The starting design is a 72-residue minibinder whose strands and helix lie against a DUF3303 domain-containing protein from the Asgard group.

Target: MNFIVFWEYDPDELEKVVRRLKKFEKEIKKNPSKYPKMTFGPYLFGGESKGITVCDIEDDEQPVNFHLYFQAELKMSFVPIVEVDTALELISQK

Starting binder: SEVRIYQIDPDTIEIREGERSLQFIILDDGRLEIRQRDKDGNVKVFLMFVENPSELEKFINSDGELYEISFN

Predicted complex (target, then binder):
Amino acid sequence: MNFIVFWEYDPDELEKVVRRLKKFEKEIKKNPSKYPKMTFGPYLFGGESKGITVCDIEDDEQPVNFHLYFQAELKMSFVPIVEVDTALELISQK
Amino acid sequence: SEVRIYQIDPDTIEIREGERSLQFIILDDGRLEIRQRDKDGNVKVFLMFVENPSELEKFINSDGELYEISFN
């Protein structure tokens, strides 16, 4: 299952967000199965205090753990996306 | 590595970081097609079924202004 995650942060807290993301890189290496697989990003964009990542999840705990890890720093919006090949297979099973 | 946003055409916006990219393509019916290219050149195509494109509009600055920050 795939999601796009749009996230926002307080511009005054950019250093805190950057430090948390660097710690997250180490956390993923230590506990890779706890979090979604990041297939694009995470990236921060300057000027509007927001960022994006695309992720692939194996179970419903992974997005919760991802959200909780950044609960103090980011407002996250998870938007589901479906691979075209998967959508075509589901349609053909009608 | 730098992250850049490009307006490819009126219906297509691309976020690019090195060899990786994510394109948002507005389809004729108003849905979004998403094309993701990884560092090895593999492309995956997704559809976004959410009827509210406001998340993308909030994300994208008007007139194709570039934004950059990357983690290294």
């Amino acid at each position: 299952m795939n999601f796009i995650v749009f996230w926002e942060y307080d511009p005054d807290e950019l250093e805190k967000v950057v430090r948390r993301l660097k710690k997250f890189e180490k956390e993923i290496k230590k506990n890779p199965s706890k979090y979604p697989k990041m297939t694009f990003g995470p990236y921060l964009f300057g000027g509007e205090s927001k960022g994006i990542t695309v992720c692939d999840i194996e179970d419903d705990e992974q997005p919760v753990n991802f959200h909780l890890y950044f609960q103090a720093e980011l407002k996250m919006s998870f938007v589901p996306i479906v691979e075209v090949d998967t959508a075509l297979e589901l349609i053909s099973q009608k | 590595s730098e992250v850049r946003i490009y307006q490819i055409d009126p219906d297509t916006i691309e976020i690019r970081e090195g060899e990786r990219s994510l394109q948002f393509i507005i389809l004729d019916d108003g849905r979004l097609e998403i094309r993701q290219r990884d560092k090895d050149g593999n492309v995956k195509v997704f559809l976004m079924f959410v009827e509210n494109p406001s998340e993308l509009e909030k994300f994208i600055n008007s007139d194709g202004e570039l934004y950059e920050i990357s983690f290294n």

The binder's middle strands cover a hydrophobic patch around target Ile4, Phe40 and Ile52. Its fifth strand pairs with the backbone at target Val82 and Val84, its helix meets target Phe6, and its sixth strand runs beside target Leu44 to Gly46. All structures and binding effects here are model predictions, not experimental findings. Each trial mutates the working design, the best binder so far.

Problem 1. Is predicted binding lower or higher after mutating Ile15 to Lys and Leu22 to Val?

Solution. Much lower, and the model cannot place the binder reliably. Ile15, in the second strand, lay against target Phe40, Phe45 and Ile52, and Leu22, in the third, against target Phe40 and Val54. A charge and a shorter side chain probably suit this greasy patch poorly, though either could be responsible.

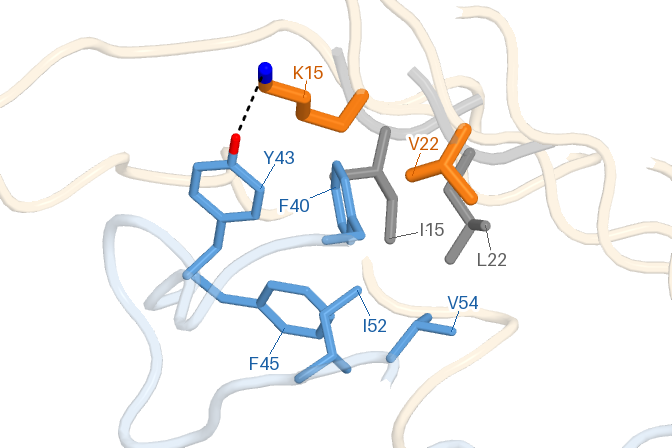
Ile15 to Lys and Leu22 to Val near target Phe40, Phe45, Ile52 and Val54, with old side chains gray, new ones orange and target residues blue. Here and below, any dashes link polar atoms that lie close in one sampled model; the description keeps to bonds found in a majority of the models.

Problem 2. Does Leu56 to Val make a better or a worse predicted binder?

Solution. A better one, which becomes the working design. In the helix, Leu56 had no stable contact, whereas Val56 meets target Phe6. The binder shifts, and its Glu65 and Tyr67 gain backbone hydrogen bonds to target Gly46 and Leu44. The smaller side chain may let the sixth strand settle against the target.

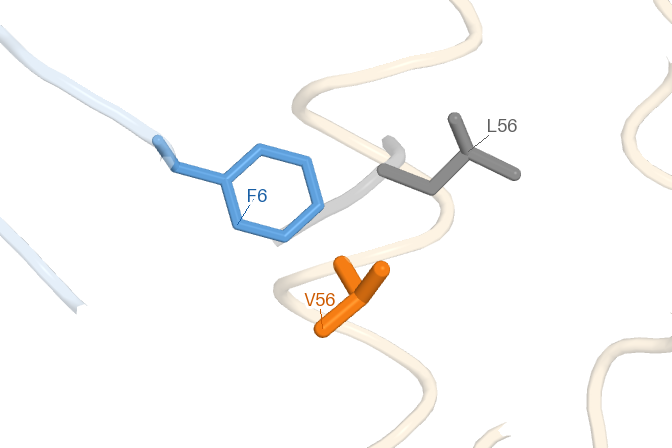
Leu56 to Val beside target Phe6.

Problem 3. Is predicted binding impaired by Glu17 to Asp with Asn61 to Asp?

Solution. No, it is enhanced, and both mutations are carried forward. Asp17, in the second strand, keeps glutamate's hydrogen bond and packing with target Tyr43. Loop residue 61, previously out of contact, now grazes target Glu48 and Lys50, while binder Leu66 gains target Leu44 and binder Phe71 gains target Ile28. Neither mutation can be credited alone.

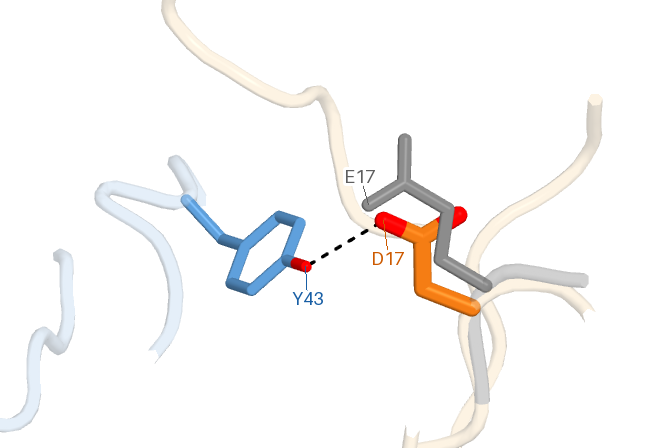
Glu17 to Asp beside target Tyr43.

Problem 4. Up, down or flat: where does predicted binding go with Gln36 to Leu and Val45 to Pro?

Solution. Flat, so the working design stands. In the fourth strand, Leu36 trades glutamine's hydrogen bonds to target Thr39 for packing against target Phe40. In the fifth, Pro45 keeps valine's packing and backbone hydrogen bond with target Val84, presumably through its carbonyl, since proline has no amide hydrogen.

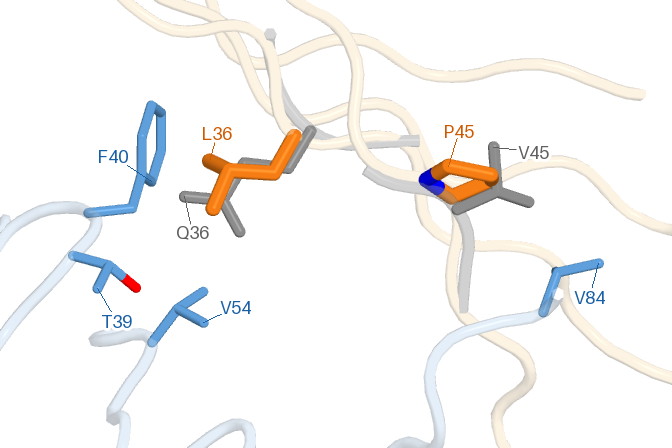
Gln36 to Leu and Val45 to Pro with target Thr39, Phe40, Val54 and Val84.

Problem 5. Is predicted binding lower or higher after Val45 to Pro alone?

Solution. Lower, and the mutation is set aside. The contacts with target Val84 survive, but binder Ile69 loses its packing and backbone hydrogen bond with target Pro42, and binder Phe59 loses target Glu8. These distant losses may matter, although the local contacts do not explain them.

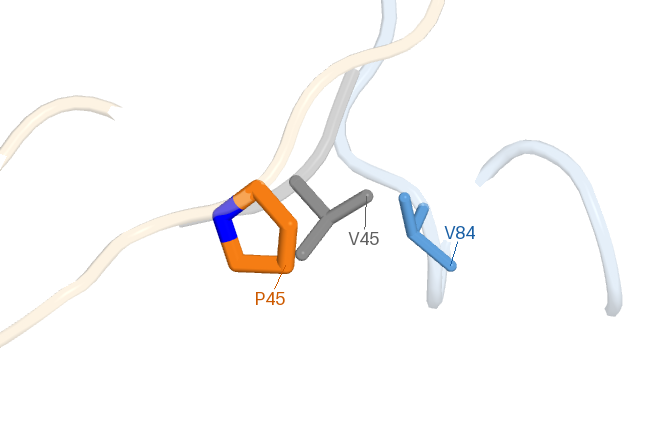
Val45 to Pro beside target Val84.

Problem 6. Would you expect a better or a worse binder from Phe59 to Tyr with Glu65 to Lys?

Solution. A worse one is predicted. From the helix, Phe59 touched target Phe6, Glu8, Phe45, Lys50 and Gly51, with a backbone hydrogen bond to that lysine. Tyr59 retains only target Phe6. Loop residue 65 loses its backbone bond to target Gly46, and the binder shifts. The added hydroxyl may fit poorly, but the charge reversal could also contribute.

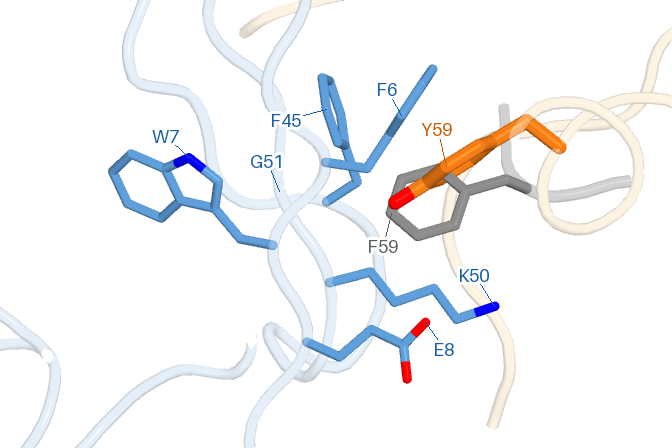
Phe59 to Tyr among target Phe6, Glu8, Phe45, Lys50 and Gly51.

Problem 7. Does the model find binding impaired by Leu66 to Ile?

Solution. Yes, it is impaired. Leu66, in the sixth strand, rested on target Tyr43, Leu44 and Phe45, while Ile66 holds no lasting contact. Binder Phe59 also loses its hydrogen bond to target Lys50. The two isomers are similarly hydrophobic, so branching nearer the backbone probably gives the wrong shape.

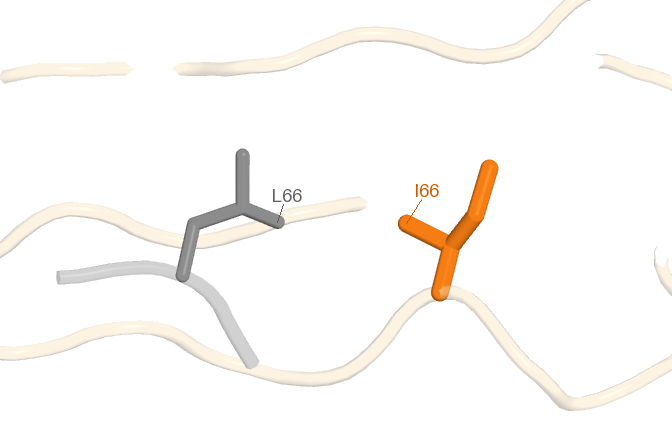
Leu66 to Ile, with the old binder laid onto the new pose and no target residue close enough to draw.

Problem 8. Up, down or flat: how do Gly30 to Lys and Val45 to Pro affect predicted binding?

Solution. Up, and both join the working design. Loop residue 30 makes no steady contact before or after, and Pro45 holds target Val84 as valine did. Since proline alone fared worse on the same background, Lys30 appears to help in this pairing, perhaps through the binder's own fold. The contacts offer no explanation.

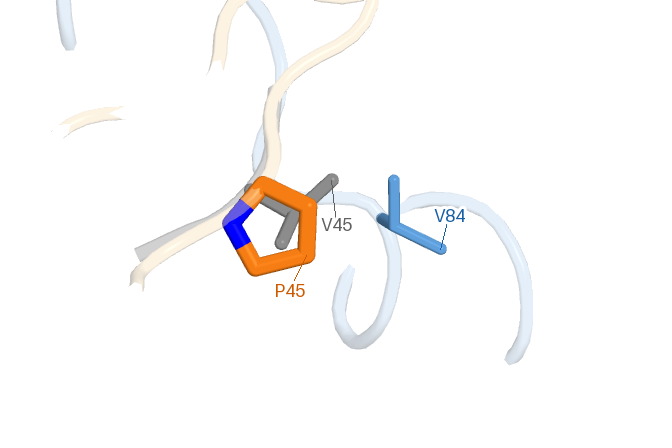
Val45 to Pro next to target Val84.

Problem 9. Is predicted binding lower or higher after Gln36 to Leu alone?

Solution. Neither; it is essentially the same, and Gln36 stays. Leucine again gives up hydrogen bonds to target Thr39 and leans on target Phe40. Polar bonding and hydrophobic packing seem to be a roughly even exchange here.

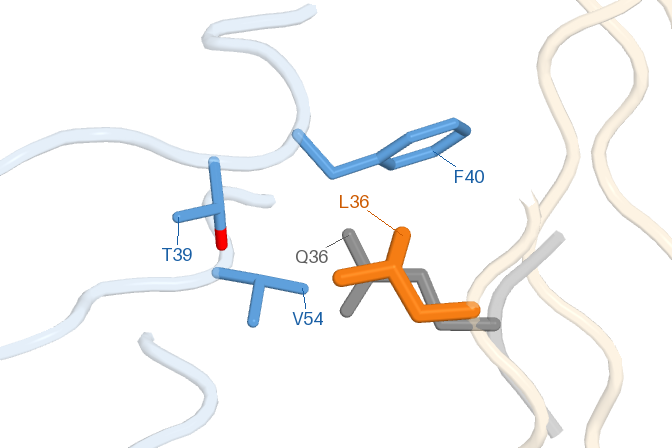
Gln36 to Leu near target Thr39, Phe40 and Val54.

Problem 10. Do Phe46 to Val and Tyr67 to His yield a better or a worse predicted binder?

Solution. A far worse one, with no dependable bound structure. Phe46, in the fifth strand, spanned target Asn2, Ile81, Val82 and Glu83. Tyr67, in the sixth, touched target Gly46 and bonded to the backbone of target Leu44. Shrinking both rings' positions may loosen both strands, but their effects cannot be separated.

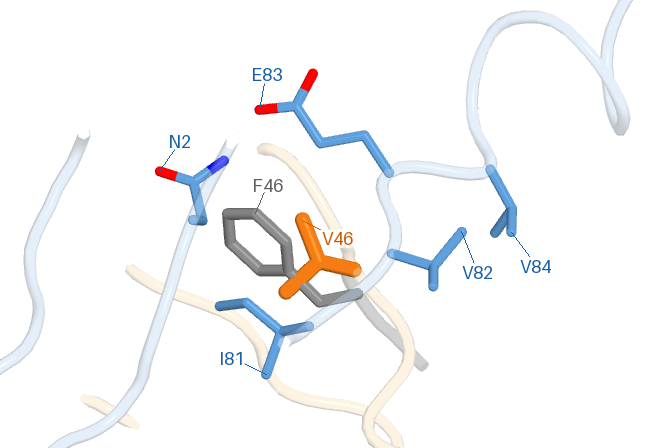
Phe46 to Val near target Asn2, Ile81, Val82 and Glu83.

Problem 11. Is predicted binding impaired by Lys44 to Met with Phe71 to Leu?

Solution. Not at all; it is enhanced, and both are kept. Met44, in the fifth strand, lies against target Glu83 as lysine did. Near the binder's end, Leu71 loses phenylalanine's contact with target Leu21 but retains target Phe24, Glu25, Ile28, Met38 and Pro42. Leucine may fit this largely hydrophobic pocket comfortably, yet no new contact accounts for the gain, which belongs to the pair.

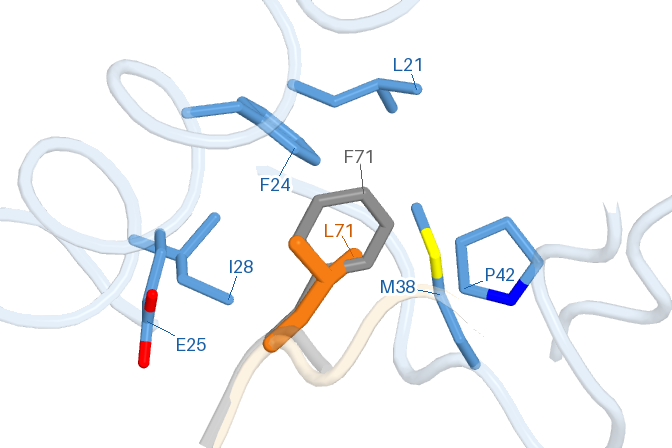
Phe71 to Leu among target Leu21, Phe24, Glu25, Ile28, Met38 and Pro42.

Problem 12. Up, down or flat: what is predicted for binding with Phe24 to Ser and Ser62 to Leu?

Solution. Sharply down, leaving the binder's placement uncertain. Binder Phe24, in the third strand, covered target Ile4 and Ile52, and loop residue Ser62 touched target Phe45. A small polar serine could leave those isoleucines uncovered, while leucine could crowd the loop.

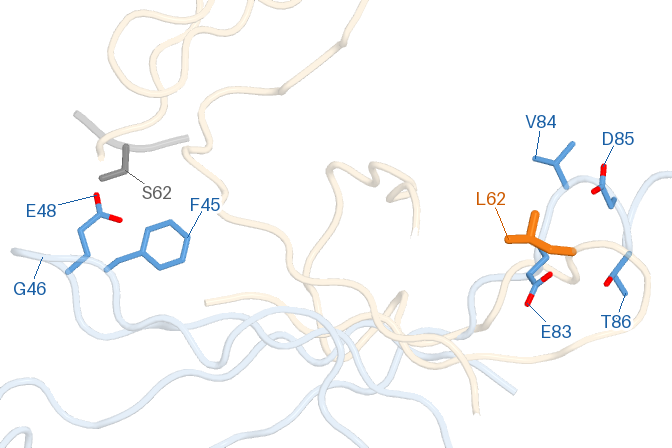
Ser62 to Leu, with the variant laid onto the earlier design's pose, near target Phe45, Gly46, Glu48 and Glu83 to Thr86.

Problem 13. Is predicted binding lower or higher after Gln36 to Asn and Phe46 to His?

Solution. Lower. Asn36 hydrogen-bonds to target Thr39 but lacks glutamine's bond to its backbone. His46 keeps phenylalanine's packing partners and adds a hydrogen bond to target Asn2, while binder Ile60 loses target Phe6. A more polar ring may suit target Ile81 and Val82 less well, though the shorter residue 36 could share the blame.

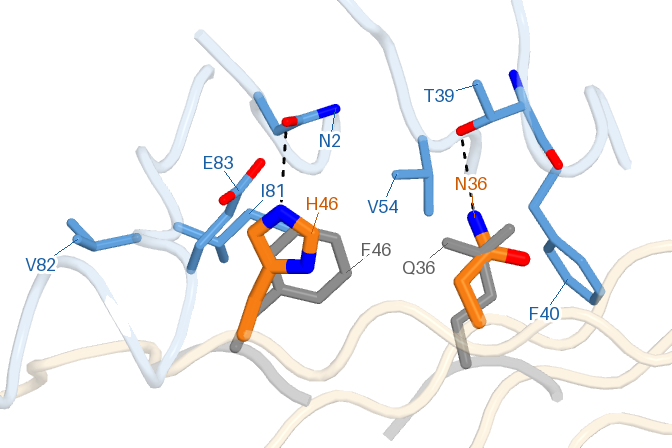
Gln36 to Asn and Phe46 to His with target Asn2, Thr39, Phe40 and Ile81 to Glu83.

Problem 14. Do Arg20 to Trp and Glu68 to Val make a better or a worse predicted binder?

Solution. A much worse one. In the third strand, Arg20 only brushed target Phe40 and Tyr43, and Trp20 brushes target Thr39 and Phe40. In the sixth, Val68 meets target Tyr43 as glutamate did. Binder Ile60 loses target Phe6 and binder Leu66 loses target Tyr43, but such modest changes hardly explain the drop.

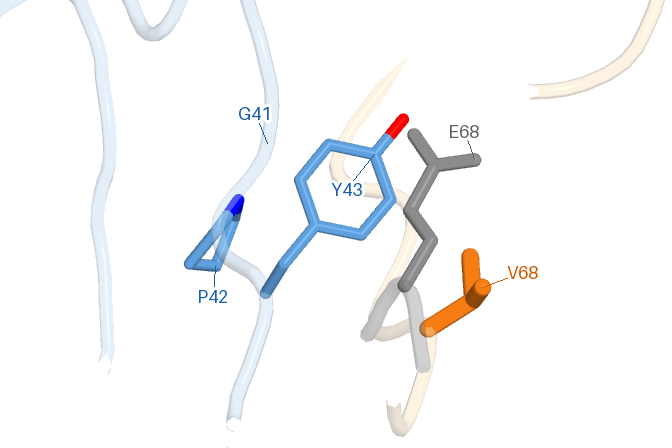
Glu68 to Val beside target Gly41, Pro42 and Tyr43.

Problem 15. Is predicted binding impaired by Arg20 to Leu with Val50 to Ile?

Solution. Yes, severely. Leu20 grazes the same target residues as arginine, and loop residue 50 loses its faint touch on target Val79. Binder Ile60 moves from target Phe6 to target Ile52. Both hydrophobic replacements for Arg20 fare badly, suggesting a role its contacts do not show, although neither was tried alone.

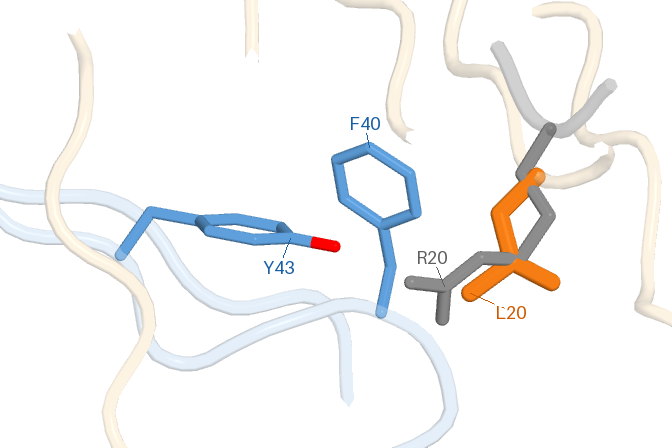
Arg20 to Leu near target Phe40 and Tyr43.

Problem 16. Up, down or flat: how does Phe24 to Leu affect predicted binding?

Solution. Far down. Binder Leu24 no longer holds target Ile4 and Ile52, while binder Ile34 loses target Ile4 and binder Met48 loses target Phe6. As with serine earlier, a smaller residue seems unable to replace the ring, and here the mutation acts alone.

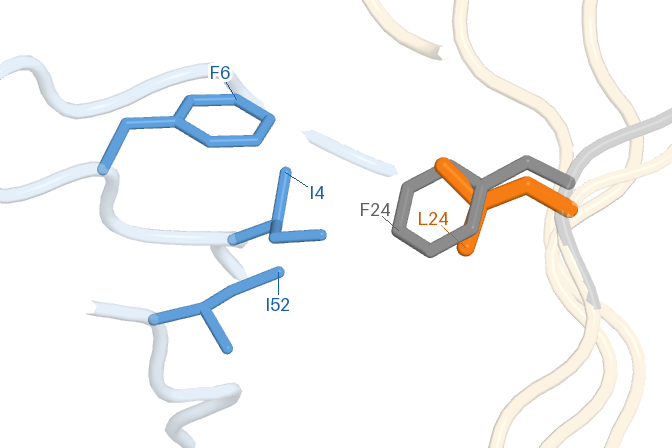
Phe24 to Leu near target Ile4, Phe6 and Ile52.

Problem 17. Is predicted binding lower or higher after Leu47 to Ile and Glu65 to Arg?

Solution. Lower. Ile47, in the fifth strand, keeps the backbone bond to target Val82 and packing on target Val84. Arg65 keeps the backbone bond to target Gly46. The contacts leave this unexplained, though both trials placing a positive charge at 65 fare worse, each with a companion mutation.

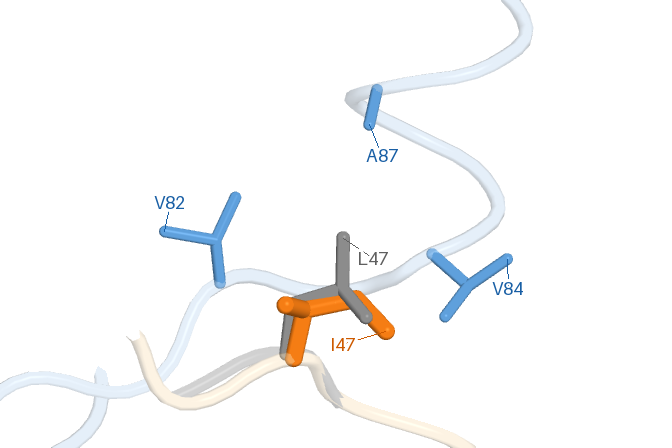
Leu47 to Ile near target Val82, Val84 and Ala87.

The best design overall comes from trial 11 and is predicted to bind far better than the start, with a confidently modelled interface. It carries Asp17, Lys30, Met44, Pro45, Val56, Asp61 and Leu71.

Final binder: SEVRIYQIDPDTIEIRDGERSLQFIILDDKRLEIRQRDKDGNVMPFLMFVENPSEVEKFIDSDGELYEISLN

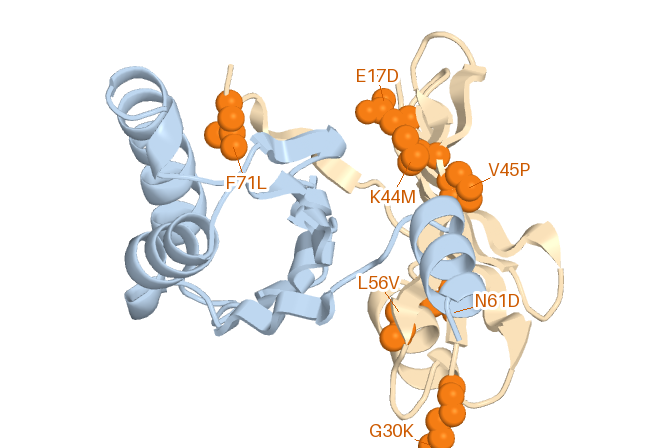
The final complex, with the target pale blue, the binder pale orange and side chains that differ from the start as orange spheres.

For this target, the predictions favor a hydrophobic center: binder Phe24 over target Ile4 and Ile52, Ile15 and Leu22 against target Phe40, and a compact Val56 with Phe59 at target Phe6. They also favor backbone pairing on both flanks. On one, binder Pro45 and Leu47 bond to target Val84 and Val82, with the ring of Phe46 between them. On the other, binder residues 65, 67 and 69 bond to target Gly46, Leu44 and Pro42, supported by Leu66. Binder Asp17 supplies a hydrogen bond to target Tyr43, Leu71 occupies the pocket by target Ile28, and position 36 accepts glutamine or leucine.

The clearest changes to avoid in the binder are a smaller residue at 24, isoleucine at 66 and Pro45 introduced alone. Paired mutations also caution against charge at 15, shrinking 22, replacing phenylalanine at 46 or 59, hydrophobic residues at 20 and positive charge at 65.